# A nanobody against Gracilibacillus CheY

The binder covers a surface of the chemotaxis response regulator CheY from Gracilibacillus that is made of two helices, the strand between them and the adjoining loops. It is a nanobody (VHH) of 125 residues, with binding loops CDR1, CDR2 and CDR3.

Target sequence: MKKTVIIADDSRFMRHWLKQTIEKHHYLVIAEASTGLESIKAYQQHKPDIIILDIIMPKSNGLDALKKIKGLDPCANVIMVSSLATHDNVTRALHHGAKDFIIKPHFHNLIQIMDNIFD

Starting binder sequence: EVQLLESGGGLVQPGGSLRLSCAASGRTSRIRAMGWFRQAPGKGREFVATISWDIDFTYYGDSVKGRFTISRDNSKNTAYLQMNSLRAEDTAVYYCAAAKLLRLLAHLLEGYDYWGQGTQVTVSS

Modelled complex:
Amino acid sequence: MKKTVIIADDSRFMRHWLKQTIEKHHYLVIAEASTGLESIKAYQQHKPDIIILDIIMPKSNGLDALKKIKGLDPCANVIMVSSLATHDNVTRALHHGAKDFIIKPHFHNLIQIMDNIFD
Amino acid sequence: EVQLLESGGGLVQPGGSLRLSCAASGRTSRIRAMGWFRQAPGKGREFVATISWDIDFTYYGDSVKGRFTISRDNSKNTAYLQMNSLRAEDTAVYYCAAAKLLRLLAHLLEGYDYWGQGTQVTVSS
Repeated sequence: MKKTVIIADDSRFMRHWLKQTIEKHHYLVIAEASTGLESIKAYQQHKPDIIILDIIMPKSNGLDALKKIKGLDPCANVIMVSSLATHDNVTRALHHGAKDFIIKPHFHNLIQIMDNIFD
Repeated sequence: EVQLLESGGGLVQPGGSLRLSCAASGRTSRIRAMGWFRQAPGKGREFVATISWDIDFTYYGDSVKGRFTISRDNSKNTAYLQMNSLRAEDTAVYYCAAAKLLRLLAHLLEGYDYWGQGTQVTVSS
């Protein structure tokens, strides 16, 4: 069975691009979210193998969503993405248990990172 | 199938400097971070520093912050540790490590998947 993925990003274009990229490999995108709250609800509903989570989304903070998801499921595999990779944001993401961090739009390592989680 | 080779260790006086190198070979595309740990006689391995392979992120252990600088040259698959203002307490075997994921900051031993064999640094007058 393919590993399942949720994509949480407020940009419909980015979600479409990520889905096309990810599904060319042995992964299946089973849900999408555009806010932090939607991402938490989607995680609870679908229990994906990976969630790709944008830090900056309207009316919400992806780091807060990360904290909540890891609180609900300590084994959650969360990959953070952001157009803003300050030392503080990276440190906080990793402190709260993110598996890796990607600076948008540099996704060339995304599939390798996803593969490394299950390697 | 990632191999790590440390170099640059040796004997140095207190206050002196050394630069350690760690060259990675094999399936280096898997590397997301490289770091340094050290082990003094009779002690466990202590985290020294880590650097992300593709983002501008470094992190230092409290005992070395401000004195040591980690850097990288991706074209050579090599990480460097510049050690300045060396003290007797810095005497240890220094180990290079590489990680498949950039996931651990304060608890870095278990987060590293590949290890070098170590290089001795001795700070003595």

Numbering runs sequentially along each chain and follows no antibody scheme. All structures and outcomes here come from computation, with nothing measured by experiment. Each candidate is made from the current lead, the best design so far, and compared with it. Mutations are always in the binder.

## CDR3 and CDR1 around the target's strand

Q: Would Leu102Phe with Arg103Asn hurt how this binder sticks to the target?

A: Yes, it's predicted to hurt badly. In the lead, Leu102 packs against target Leu94 and hydrogen-bonds through its backbone to target Asp100, while Arg103 lies against target Lys99 despite their like charges. The candidate has no reliable pose, and neither mutation can be singled out.

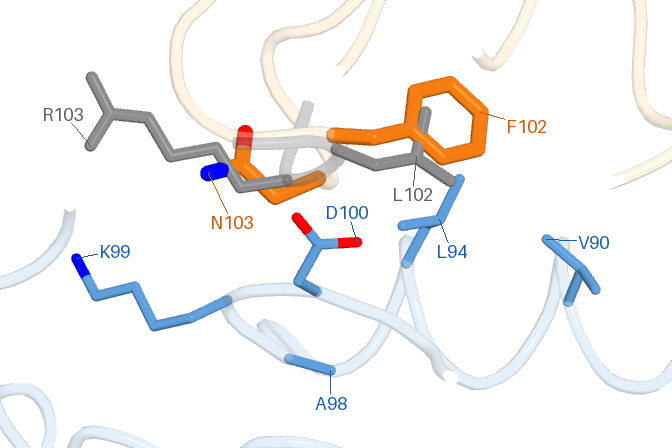
Leu102Phe and Arg103Asn near target Leu94, Lys99 and Asp100, with old side chains gray, new ones orange and target residues blue. Each close-up shows one of several predicted models, with close polar atoms joined by dashes; only those that persist from model to model count as bonds in the text.

Q: What is the expected affinity change for the Leu101Gly, Leu102Phe variant?

A: A large decrease. Binder Leu101 normally rests on target Lys99, Asn116 and Ile117. Glycine removes that side chain while phenylalanine adds bulk next door, and again no dependable pose emerges.

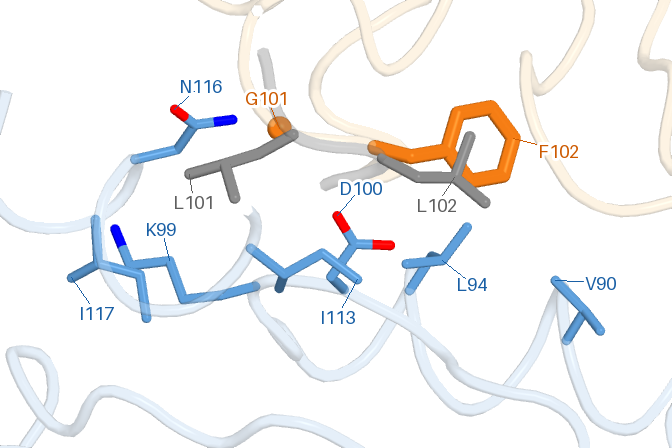
Leu101Gly and Leu102Phe near target Leu94, Lys99, Asn116 and Ile117.

Q: Does Arg32Ile bring about stronger binding than the current lead's?

A: No, predicted binding weakens sharply. Arg32, in CDR1, forms a salt bridge with target Asp100, hydrogen-bonds to the backbone of target Phe101 and packs against target Ile113. Isoleucine can supply neither polar interaction, which probably explains why the model cannot place this candidate confidently.

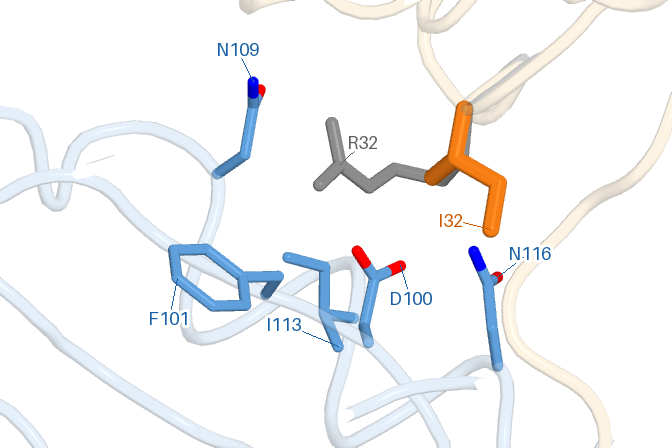
Arg32Ile, laid onto the earlier design's pose, near target Asp100, Phe101 and Ile113.

Q: Would Asp113Gly hurt binding?

A: No, it likely has no real effect. Neither residue at this CDR3 position makes steady contact with the target, and the lead stays as it is.

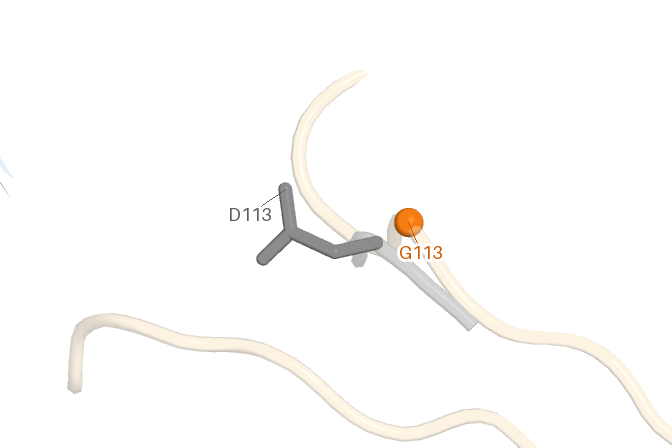
Asp113Gly, with no target residue close enough to draw.

Q: What affinity change is expected from Leu101Gly alone?

A: A large decrease, with no trustworthy pose. Glycine gives up the packing on target Lys99, Asn116 and Ile117 and may also make CDR3 too flexible.

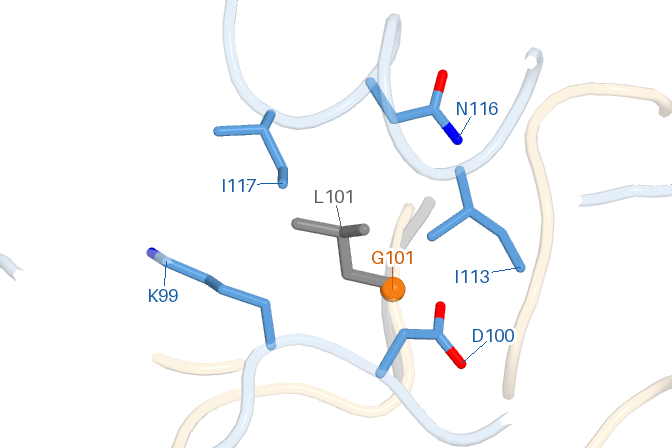
Leu101Gly near target Lys99, Asn116 and Ile117.

## CDR2, CDR3 and the helix bearing target Leu94

Q: Do Asp56Gly and Tyr112Gly together strengthen binding?

A: Yes, stronger binding is predicted, and this candidate becomes the lead. Neither position touches the target steadily before or after, but CDR2's contacts shift. Binder Phe57 gains target Thr86 and loses Leu94, binder Tyr59 now packs on and hydrogen-bonds to target Thr91, and binder Ile55 leaves target Val90. Glycine may let the loops settle differently, though the credit cannot be divided between the mutations.

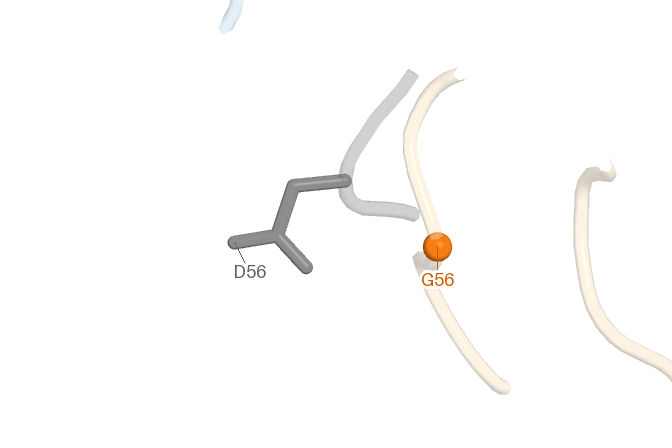
Asp56Gly, with no target residue near enough to show.

Q: Would Ala106Ile hurt the binder's hold?

A: No, it should help, actually, and it joins the lead. Both side chains at this CDR3 position pack against target Leu94. The larger isoleucine plausibly covers that hydrophobic patch more fully.

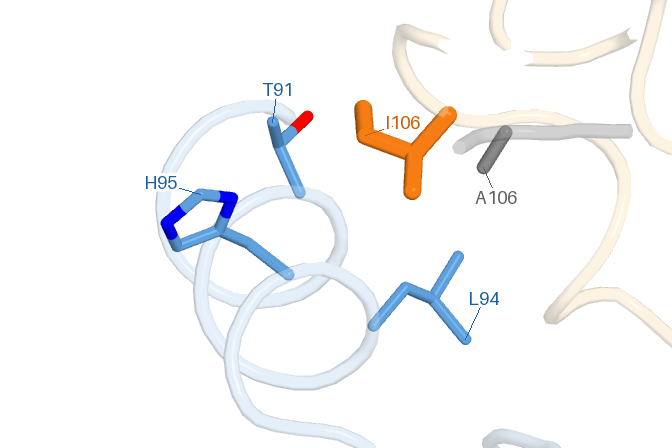
Ala106Ile near target Thr91, Leu94 and His95.

Q: What is the expected affinity change for Leu102Phe with His107Tyr?

A: A large decrease. Binder Leu102 now packs on target Leu94, Asp100 and Phe101, with backbone hydrogen bonds to Lys99 and Asp100. Phenylalanine keeps only the Leu94 packing and the Asp100 bond. Tyr107 packs on target Leu94 and His95, where histidine only grazed His95, and binder Arg30 gains a hydrogen bond to target Asn116. However, binder Arg32 and Tyr59 lose their hydrogen bonds and Phe57 leaves target Thr86, suggesting a wider disturbance.

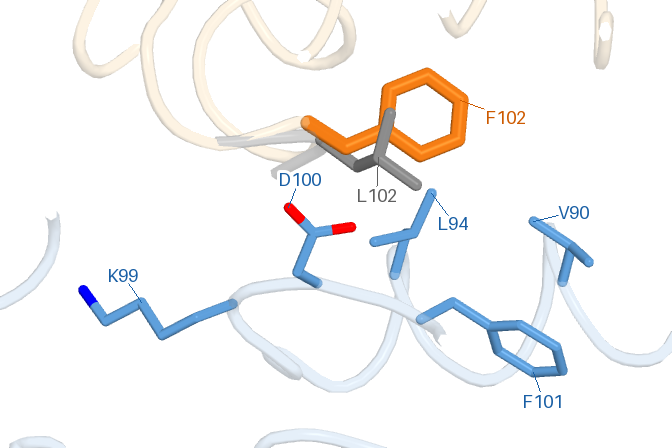
Leu102Phe near target Leu94, Lys99, Asp100 and Phe101.

Q: Does Leu102Phe by itself give stronger binding?

A: No, modelled binding is far weaker. Of leucine's contacts, only the packing on target Leu94 survives. The rigid aromatic ring seems to fit poorly here, perhaps keeping the loop's backbone away from the target's strand.

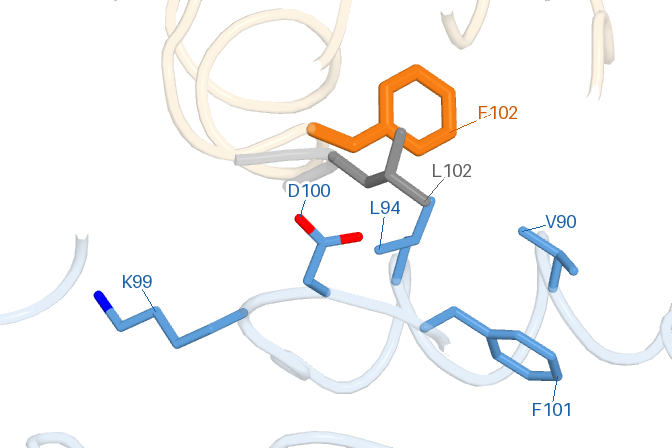
Leu102Phe alone, near target Val90, Leu94, Asp100 and Phe101.

## Across the three loops

Q: Would Phe57Leu with Leu101Val hurt binding?

A: Yes, it's predicted to hurt. Binder Phe57 spans target Ala85, Thr86, His87 and Val90, whereas leucine reaches only His87 and Val90. Val101 just brushes target Lys99, Asp100 and Asn116, losing leucine's firmer packing. Both smaller side chains cover less surface, so either could be responsible.

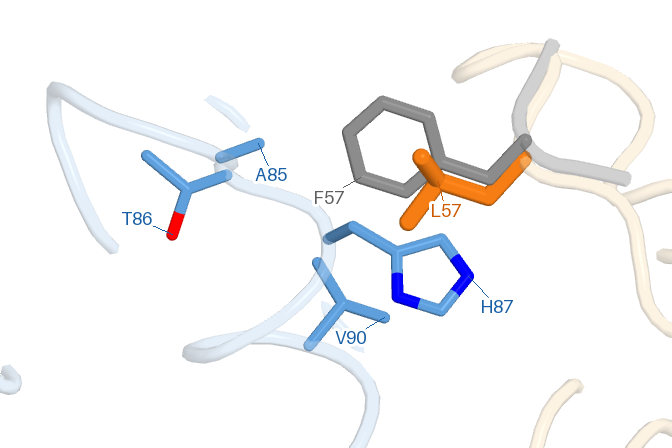
Phe57Leu near target Ala85, Thr86, His87 and Val90.

Q: What affinity change is expected for Arg32Tyr?

A: A large decrease, and the pose becomes uncertain. Tyrosine can donate a hydrogen bond but, like isoleucine, has no positive charge for target Asp100. Arginine's charge and reach both seem to matter.

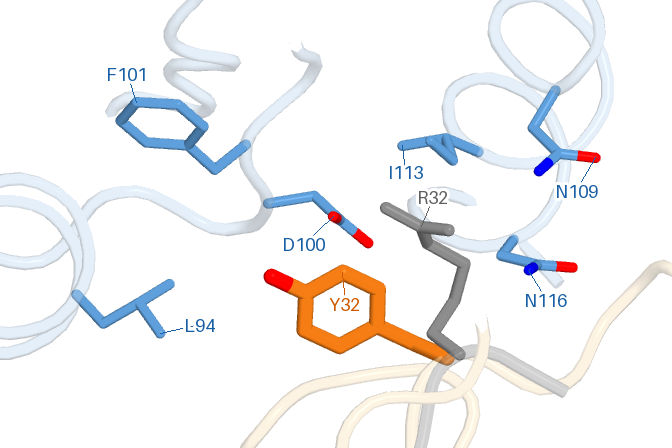
Arg32Tyr, laid onto the earlier design's pose, near target Asp100, Phe101 and Ile113.

Q: Does Lys100Leu improve on the current lead?

A: No, predicted binding weakens. Leucine keeps the packing and backbone hydrogen bond with target Asn116 but loses the salt bridge to target Asp119. Binder Arg30 picks up contacts with target Gln112 and Asn116, apparently too little to compensate.

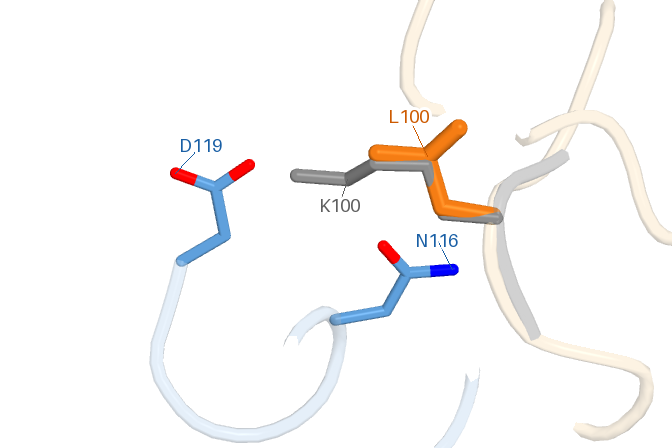
Lys100Leu near target Asn116 and Asp119.

Q: Would Gly111Pro hurt binding?

A: No, it's expected to help, and it is carried forward. The contacts don't explain why: neither residue steadily touches the target, binder Leu101 loses its packing on target Ile117, and binder Leu102 loses its backbone bond to target Lys99. Proline might stiffen CDR3 in a useful shape.

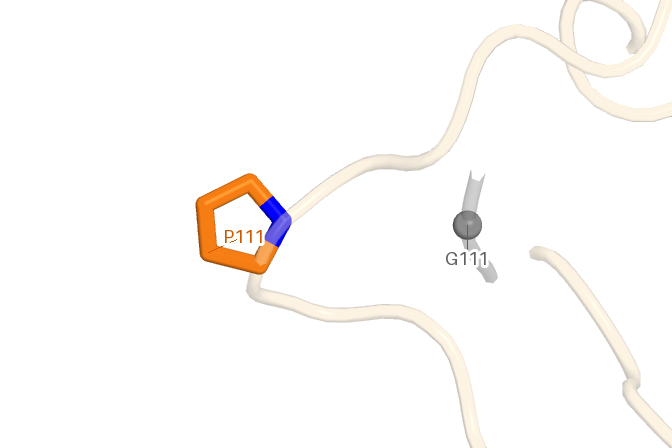
Gly111Pro, with the old binder laid onto the new pose and no target residue close enough to draw.

Q: What is the expected affinity change for Arg30His with Leu101Tyr?

A: A decrease. His30 trades the salt bridge with target Asp119 for packing on target Gln112. Where Leu101 now makes only light contact, tyrosine packs on target Lys99, Asn116 and Ile117 and hydrogen-bonds to the Asn116 backbone. Binder Lys100 also gains a bond to that backbone, while binder Arg103 leaves target Lys99. The lost salt bridge may outweigh the gains, but neither mutation is tested alone.

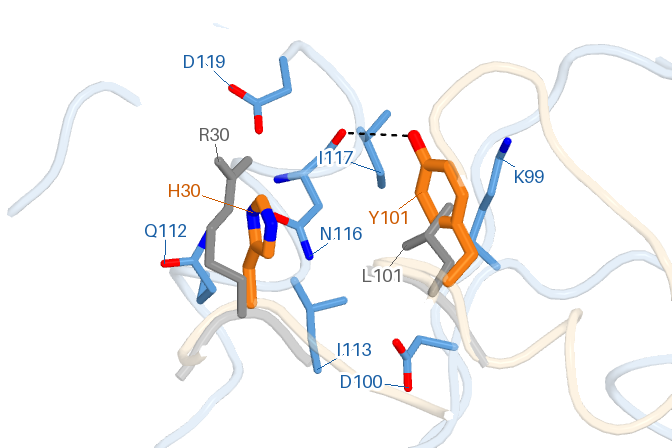
Arg30His and Leu101Tyr near target Lys99, Gln112, Asn116 and Asp119.

Q: Do Leu101Thr and Leu102Phe bring about stronger binding?

A: No, computed binding weakens. Thr101 only skims target Lys99 and Asp100. This time Phe102 keeps leucine's packing partners and adds target Val90, so the ring can be accommodated in this setting. Binder Glu110 gains a salt bridge to target Lys99, but binder Lys100 loses its own to target Asp119, a possible cause of the decline.

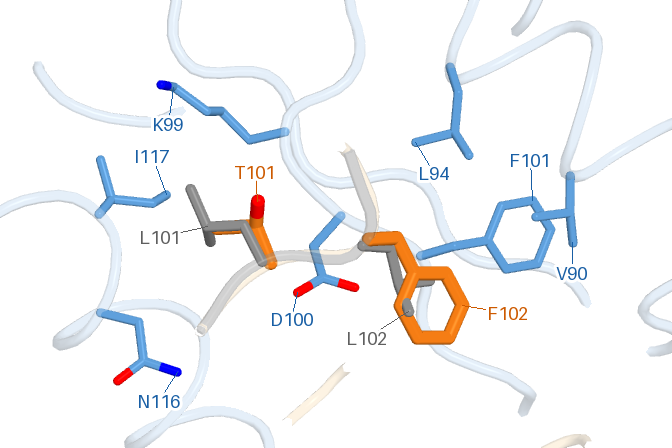
Leu101Thr and Leu102Phe near target Val90, Leu94, Lys99 and Asp100.

Q: Would Arg30Tyr with Phe57Tyr hurt binding?

A: Yes, it's predicted to hurt. Tyr57 still packs on target Thr86, His87 and Val90, and exchanges packing on Ala85 for a hydrogen bond to its backbone. Tyr30, like histidine before it, rests on target Gln112 with no salt bridge to Asp119. That shared loss is suggestive, though Tyr57 could also contribute.

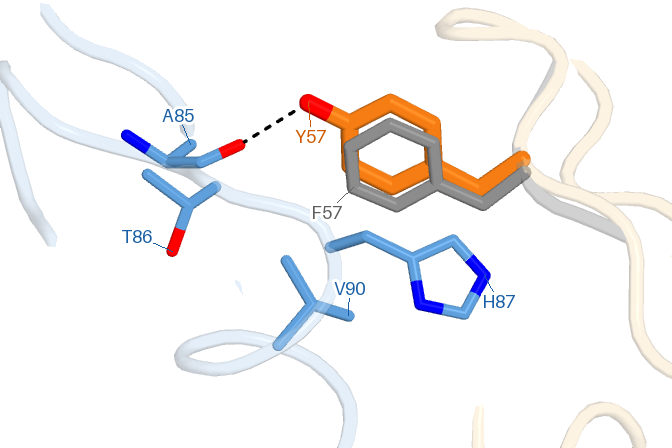
Phe57Tyr near target Ala85, Thr86, His87 and Val90.

## The whole interface

The best design carries Asp56Gly, Ala106Ile, Gly111Pro and Tyr112Gly. It is predicted to bind far better than the starting binder, with a confidently modelled interface.

Final binder sequence: EVQLLESGGGLVQPGGSLRLSCAASGRTSRIRAMGWFRQAPGKGREFVATISWDIGFTYYGDSVKGRFTISRDNSKNTAYLQMNSLRAEDTAVYYCAAAKLLRLLIHLLEPGDYWGQGTQVTVSS

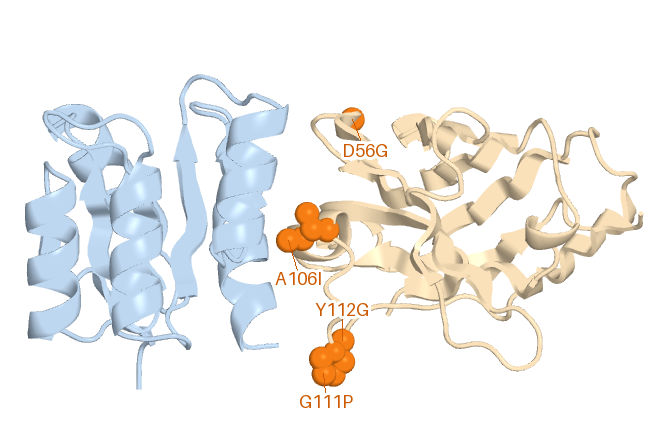
The final complex, with the target pale blue, the binder pale orange and side chains that differ from the start as orange spheres.

The predictions favor positive side chains facing the target's acidic residues: binder Arg32 at Asp100, and binder Lys100 and, less certainly, Arg30 at Asp119. They also favor aliphatic packing on target Leu94, provided by binder Leu102, Leu105 and Ile106. In CDR2, they support aromatic side chains, with Phe57 across target Ala85, Thr86, His87 and Val90, and Tyr59 against His87 and Thr91. Just outside the contacts, they prefer Pro111 and the Gly56 and Gly112 pair, possibly for loop shape.

The changes to avoid, on these predictions, are removing those positive charges, putting phenylalanine at binder position 102 and stripping position 101 down to glycine. No candidate that replaces Leu101 improves on its lead, so leucine remains the preferred residue there, even though it touches the target only lightly in the final model.